Interviewer: A helix aspartate on nitrogen regulatory protein P-II is ringed by light-chain residues of this antibody Fv. What surrounds it?

The target sequence: MRMITAIIRPHKYDELRDALVALGIEGITKTQVAGFGRQRGQTEIYRGREYEVTDVPKLRIDVAVPSGMVDKALAEIEKVTHTGKIGDGKIFVTPLERVIRIRTGEQNENALD

The starting Fv: VH: QVQLKESGPGLVAPSQSLSITCTVSGFSLDTQPYNWVRQPPGKGLEWLGMIQTDGRTGYNSALKSRLSISKDNSKSQVFLKMNSLHTDDTARYYCARKYLSGLEYWGQGTTLTVSS VL: DIQMTQSPASLSASVGETVTITCRASGNVYNTVAWYQQKQGKSPQLLVYYNSVLADGVPSRFSGSGSGTQYSLKINSLQPEDFGSYYCQHTLSTPYTFGGGTKLEIK

This is the structural model for those sequences.
Amino acid sequence: MRMITAIIRPHKYDELRDALVALGIEGITKTQVAGFGRQRGQTEIYRGREYEVTDVPKLRIDVAVPSGMVDKALAEIEKVTHTGKIGDGKIFVTPLERVIRIRTGEQNENALD
Amino acid sequence: QVQLKESGPGLVAPSQSLSITCTVSGFSLDTQPYNWVRQPPGKGLEWLGMIQTDGRTGYNSALKSRLSISKDNSKSQVFLKMNSLHTDDTARYYCARKYLSGLEYWGQGTTLTVSS
Amino acid sequence: DIQMTQSPASLSASVGETVTITCRASGNVYNTVAWYQQKQGKSPQLLVYYNSVLADGVPSRFSGSGSGTQYSLKINSLQPEDFGSYYCQHTLSTPYTFGGGTKLEIK
């Protein structure tokens, strides 16, 4: 069992959600976040004034998946969210010790199907 | 449709330099990394190096001092340069586009023979 | 650098048989493993990436599996077109090393 966390461009969410649902992943958590990275500190000139670009809006997407789905889920997330440009984000994979479906009490991989 | 085509000199003398061009059609070079791979006659595949979308490179550790990879996004070309050629550098040279964790699109390859 | 040790170096099998080719990585590669088929005189073709994800157009009789340092390619019900050479590769970090290859020959 793994938690997959993707930090993505906000405009990629709808396509990512649809792709994950097509794989059978329906439990998706979305959190609005701000990212700071390689885009940090770029100076912008707008109407003759100098501005510094700081944090950039991103979305954090969390999905818990069975171990047998991890490879496909990672491939699909990367495929959908990739542009090749700075700011595409990152995917993090963490092990899950326990998963419990609150409604039914189903445990672990049975709670993820 | 993505296509990759390698072109090079075919025959080169020892101690000279190799320059091979990979011409890419159907895709922009700034969206995926490009890799160079060689295969000596009757032998396996040897990874040579890659160039990232942003121009950063990585090389085979044993060949690093002799290799240089570059690209020209406007011409859709990826370049491999290898200095101080040896007869052991005789091989078929491929360019390949990386997609996710694999090399999905390969050129036909171009043969280099290093001989006096 | 992470090395890929591929076995066997050669394998003879009959049409209809099931074969397994293995790769051992010298360190954890986190399922960033690809498998390639190369027919005589042709360029390599991607079969599997991310350990177990089939590339487009690859028949379902091919499957990849593994984790950590141990990976395998399984070919169920061999067909005449499956004979050739097979290579594993990791793409965790440069250098993206290949395994030594496996020649799969008709018995």

Designer: Numbering each chain sequentially, that is target D71, on a helical face with K72, A75, E78 and K79. Target loops add R38 and H82 through K85. All structures and outcomes here are computed, and none has been confirmed by experiment.

Interviewer: Take heavy-chain T31A + light-chain V53R. The threonine hydrogen-bonds through backbone to target H82, and the valine rests against D71 and K72. What is the predicted consequence?

Designer: Greatly reduced binding. The mutant has no reliable placement, so the cause is uncertain, though arginine may be repelled by target K72.

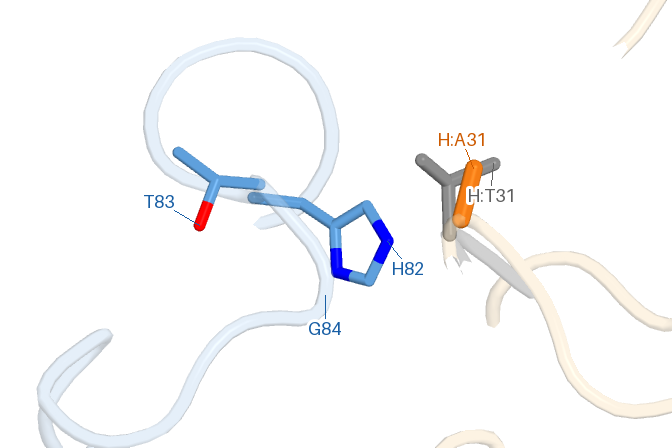
Heavy-chain T31A, overlaid on the reference pose by target H82, T83 and G84, with the old side chain gray, the new orange and the target blue. Throughout, dashed lines are the polar contacts of just the one model drawn; the text counts only contacts that most of the models share.

Interviewer: In heavy-chain T53N+Y99W, the threonine bonds to target G84's backbone and the tyrosine grazes K79. Would you expect a looser hold?

Designer: No, it is predicted to tighten, and this becomes the reference. Asparagine keeps the bond, and tryptophan lies against target K79 and H82, while heavy-chain Q32 loses its packing there. The broader ring may help, but neither substitution is tested alone.

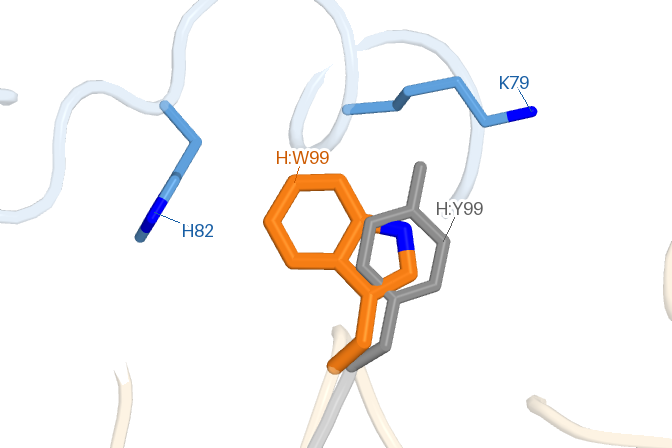
Heavy-chain Y99W with target K79 and H82.

Interviewer: Is light-chain Y49I+Y50S a gain in affinity? Framework Y49 brushes target A75 and K79, while Y50 covers A75 and hydrogen-bonds to E78.

Designer: No, predicted affinity falls sharply, and the pose is uncertain. Serine is probably too short to do both of tyrosine's jobs.

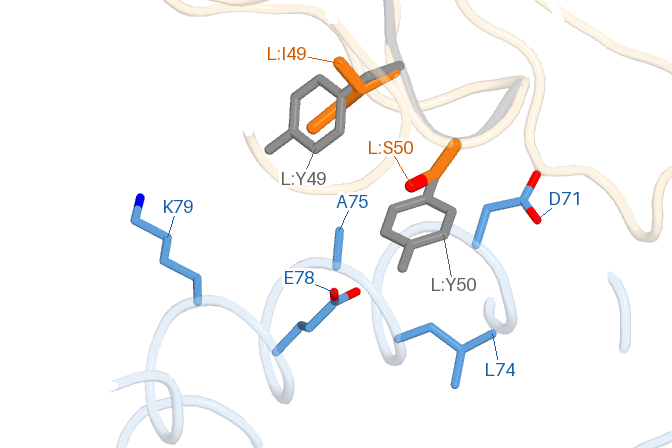
Light-chain Y49I+Y50S with target D71, A75, E78 and K79.

Interviewer: Summarise heavy-chain W99Y+L100A + light-chain N31G+Y50H. Besides the two aromatics, this replaces a leucine lying across target A75, E78 and K79, and an asparagine bonded to D71.

Designer: Much weaker predicted binding, without a dependable pose. Alanine and glycine plausibly strip away packing and a hydrogen bond together.

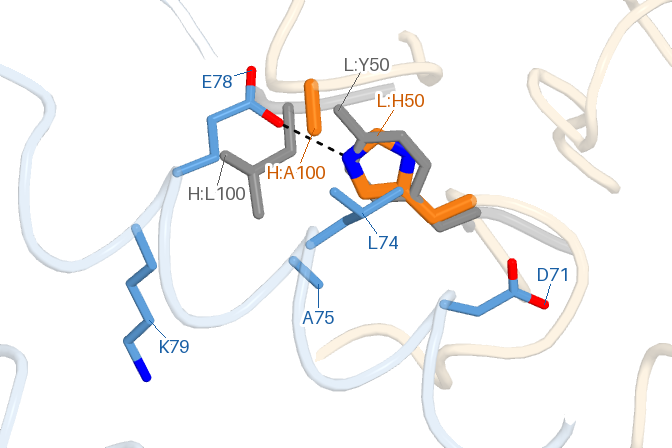
Light-chain Y50H and heavy-chain L100A near target A75, E78 and K79.

Interviewer: Does heavy-chain T31G+W99T + light-chain Y49F+V53L loosen the hold? The heavy-chain pair touches target H82, Y49 skims the helix, and V53 now meets D71, K72 and A75.

Designer: Yes, considerably, in the prediction. The light-chain changes are conservative and the heavy-chain ones remove bulk, but with no trustworthy pose I cannot assign blame.

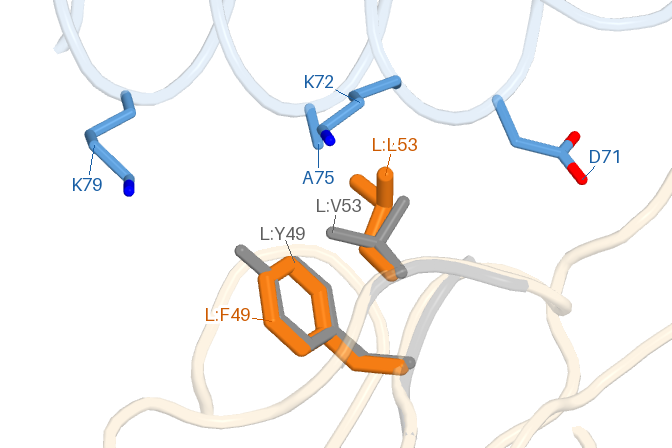
Light-chain Y49F+V53L, overlaid on the reference pose by target D71, K72, A75 and K79.

Interviewer: Heavy-chain L100I + light-chain N31H+N51S+V53A changes two hydrophobic helix contacts and two asparagines bonded to target D71. Does affinity improve?

Designer: No, it is predicted to drop steeply, with the placement unresolved. The aspartate's hydrogen bonds may depend on donors of just the right reach.

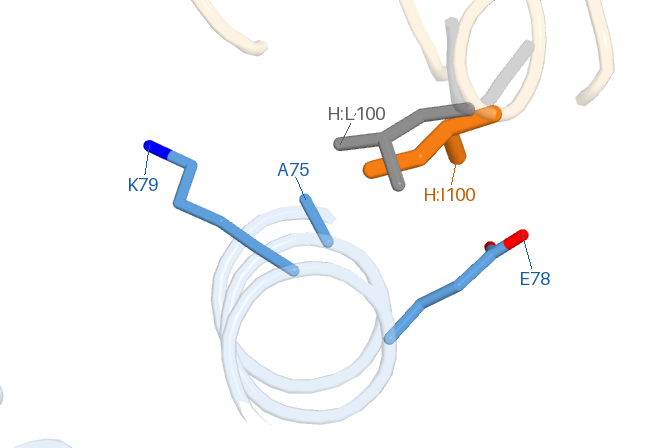
Heavy-chain L100I, overlaid on the reference pose by target A75, E78 and K79.

Interviewer: What follows from heavy-chain T31N + light-chain N31S+Y50V+S52R? The threonine bonds to target H82, the tyrosine to E78, and N31 and S52 to D71.

Designer: Far poorer predicted binding, and no convincing pose. Arginine could in principle pair with an aspartate, but may not fit where serine sits. Valine also lacks tyrosine's hydroxyl.

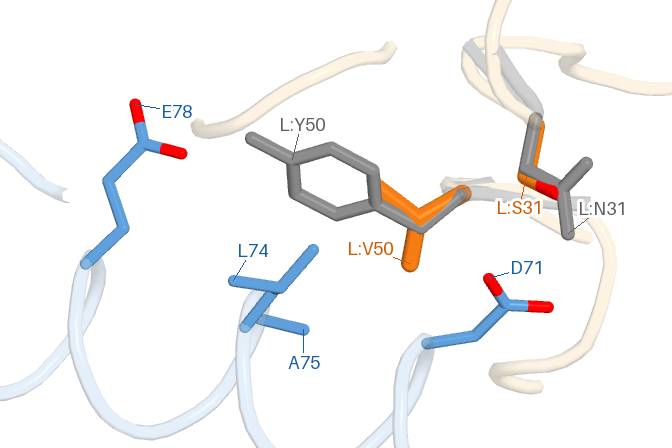
Light-chain N31S+Y50V, overlaid on the reference pose by target D71, A75 and E78.

Interviewer: In heavy-chain Q32E + light-chain Y49V, the glutamine hydrogen-bonds to target H82 and the tyrosine only skims A75 and K79. Should the grip slacken?

Designer: No, the modelled grip tightens, giving a new reference. Glutamate both bonds to and presses against H82. Valine makes no lasting contact, but light-chain Y50 gains packing on target E78. A carboxylate may suit the histidine, or the smaller neighbour may let Y50 settle.

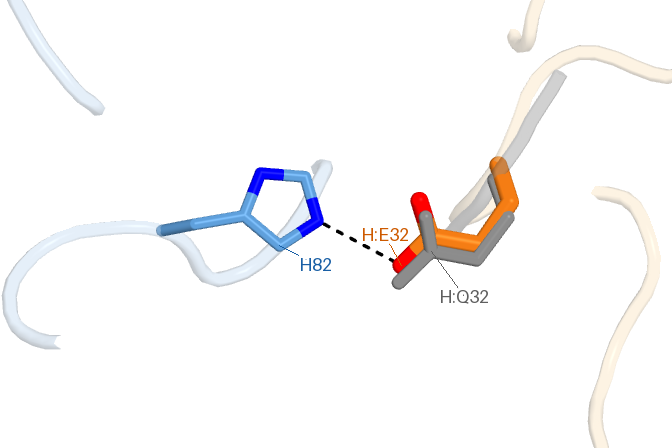
Heavy-chain Q32E with target H82.

Interviewer: Is heavy-chain E32W+N53G+L100I + light-chain Y50D a gain? These residues hold target H82, G84's backbone and, for the last two, the helix around A75.

Designer: No, computed affinity is much lower, and no pose is credible. One plausible liability is aspartate facing the like charge of target E78.

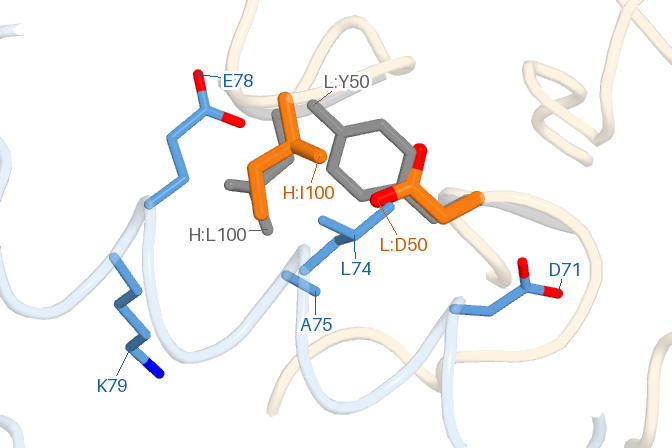
Light-chain Y50D and heavy-chain L100I near target A75, E78 and K79.

Interviewer: Summarise heavy-chain T31N + light-chain N51D+S52F+V53I. The threonine bonds to target H82, and all three light-chain residues contact D71.

Designer: Strongly reduced predicted binding, with the orientation in doubt. Aspartate and phenylalanine side chains cannot donate the hydrogen bonds D71 receives, and the added negative charge probably repels it.

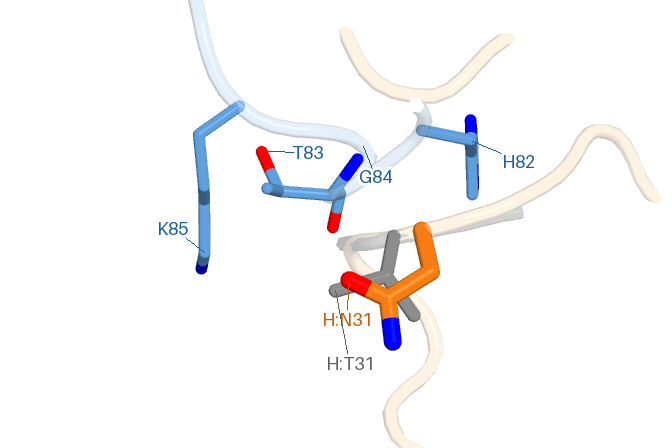
Heavy-chain T31N, overlaid on the reference pose by target H82 through K85.

Interviewer: Would heavy-chain E32R+L100K loosen things? The glutamate holds target H82, and the leucine spans A75, E78 and K79.

Designer: Yes, the predicted hold is far looser, and the pose unreliable. Two new positive charges may sit badly near target K79, even with E78 close by.

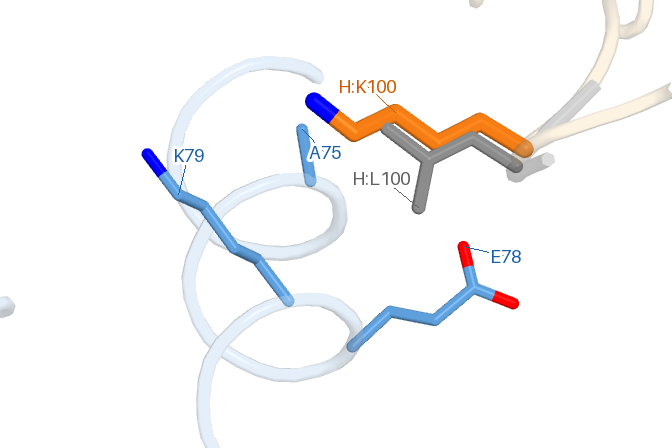
Heavy-chain L100K with target A75, E78 and K79.

Interviewer: Heavy-chain L100I + light-chain S52Q alters that same leucine and the serine bonded to target D71. Any gain?

Designer: No, a large predicted loss. Glutamine keeps the bond and adds packing, but isoleucine no longer reaches target A75, and light-chain Y50 loses its packing on E78. Side-chain shape seems to matter here, beyond hydrophobicity.

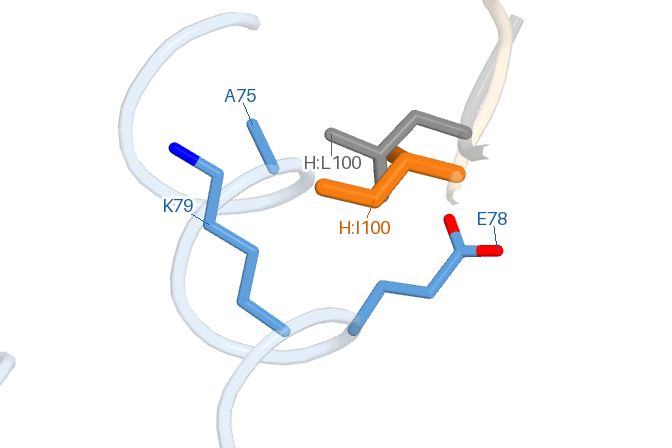
Heavy-chain L100I with target A75, E78 and K79.

Interviewer: What about heavy-chain T31K+D54Y? The threonine has its backbone bond to target H82, and the aspartate forms a salt bridge with R38.

Designer: Binding is predicted to be much reduced. Lysine merely brushes target H82 through G84, tyrosine finds no stable partner, and light-chain Y50 again loses packing on E78. Losing the salt bridge is a likely contributor.

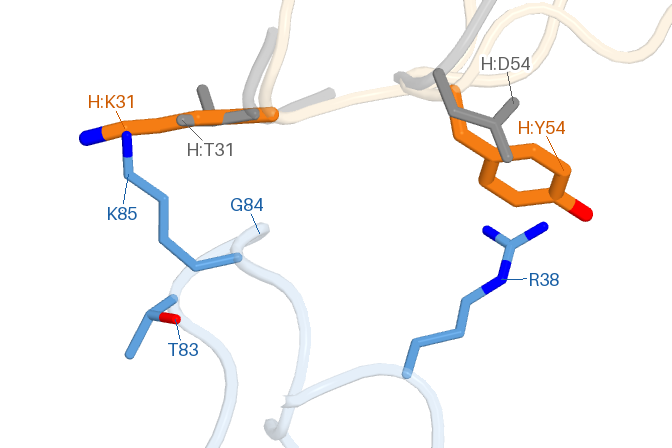
Heavy-chain T31K+D54Y with target R38, T83, G84 and K85.

Interviewer: In heavy-chain S28P+D30E+T31L+W99Y, the serine has no regular contact, the aspartate pairs with target K85, the threonine bonds to H82, and the tryptophan leans on K79. Do you expect a looser hold?

Designer: No, a tighter one is predicted, and this becomes the reference. Leucine settles against target G84 and K85. Glutamate gives up the salt bridge and grazes G84, tyrosine skims K79, and proline stays clear. New packing, or a loop stiffened by proline, may outweigh the losses.

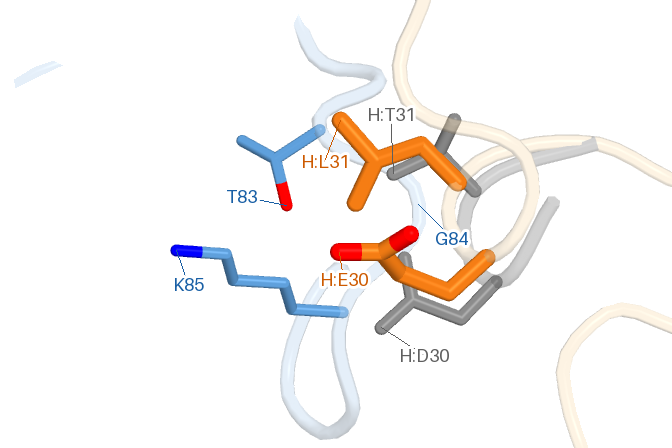
Heavy-chain D30E+T31L with target T83, G84 and K85.

Interviewer: Does heavy-chain L31Y + light-chain V53N raise affinity? The leucine covers target G84 and K85, and the valine D71, K72 and A75.

Designer: No, predicted affinity falls a long way. Tyrosine keeps the leucine's contacts. Asparagine bonds to D71's backbone and touches K72 but leaves A75, so lost nonpolar contact may be the cost.

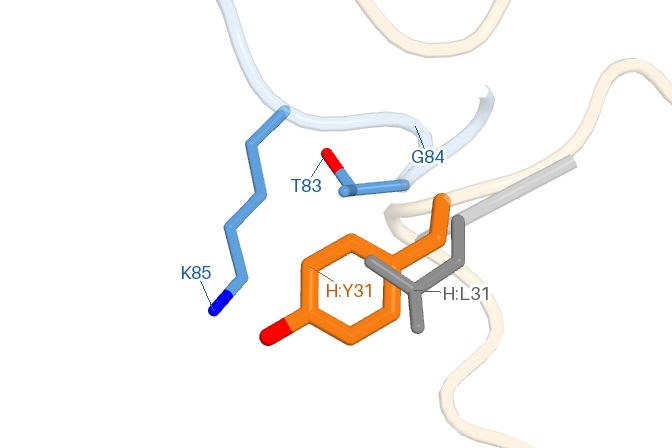
Heavy-chain L31Y with target T83, G84 and K85.

Interviewer: Summarise heavy-chain Y99Q + light-chain Y50H. The first tyrosine grazes target K79, while the second lies over A75 and E78 and bonds to E78.

Designer: Greatly weakened binding in the prediction. Glutamine loses touch with the target. Histidine keeps A75 and the bond but not the packing on E78, and heavy-chain L100 shifts from A75 to K79. The hydrogen bond alone appears insufficient.

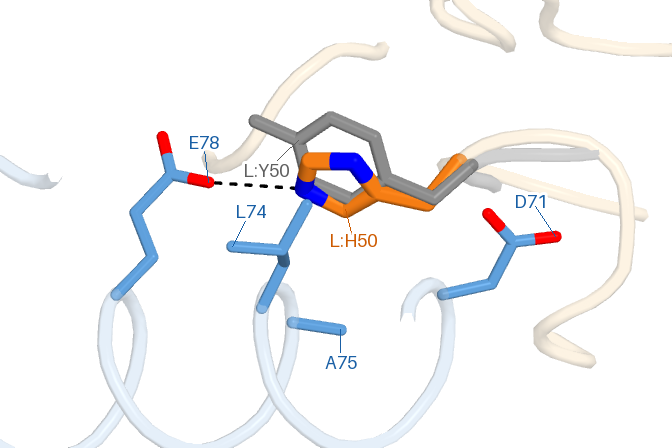
Light-chain Y50H with target D71, L74, A75 and E78.

Interviewer: Which design is best overall?

Designer: The one carrying heavy-chain S28P+D30E+T31L+Q32E+T53N + light-chain Y49V, with heavy-chain position 99 back at tyrosine. It is predicted to bind far better than the start, though its interface is only moderately certain.

Its sequence: VH: QVQLKESGPGLVAPSQSLSITCTVSGFPLELEPYNWVRQPPGKGLEWLGMIQNDGRTGYNSALKSRLSISKDNSKSQVFLKMNSLHTDDTARYYCARKYLSGLEYWGQGTTLTVSS VL: DIQMTQSPASLSASVGETVTITCRASGNVYNTVAWYQQKQGKSPQLLVVYNSVLADGVPSRFSGSGSGTQYSLKINSLQPEDFGSYYCQHTLSTPYTFGGGTKLEIK

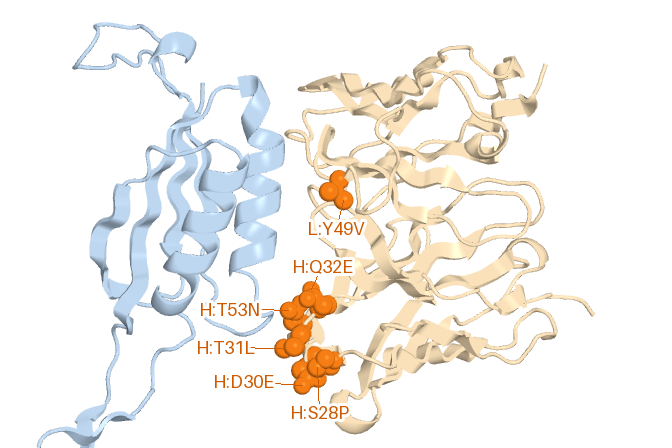
The final complex, with the target pale blue, the binder pale orange and side chains that differ from the start as orange spheres.

Interviewer: So what does this target want?

Designer: On the helix, the predictions favor small neutral donors around target D71, namely light-chain N31, N51 and S52. They favor close nonpolar cover of A75 by light-chain V53 and Y50 and heavy-chain L100, with that tyrosine also bonding to E78.

On the loops, they favor heavy-chain L31 against target G84 and K85, E32 at H82, N53 bonded to G84's backbone, and D54 paired with R38.

They disfavor acids facing target D71 or E78, positive charges near its lysines, and reshaping the residues over A75, even conservatively. Every substitution comes in combination, so these preferences remain inferences.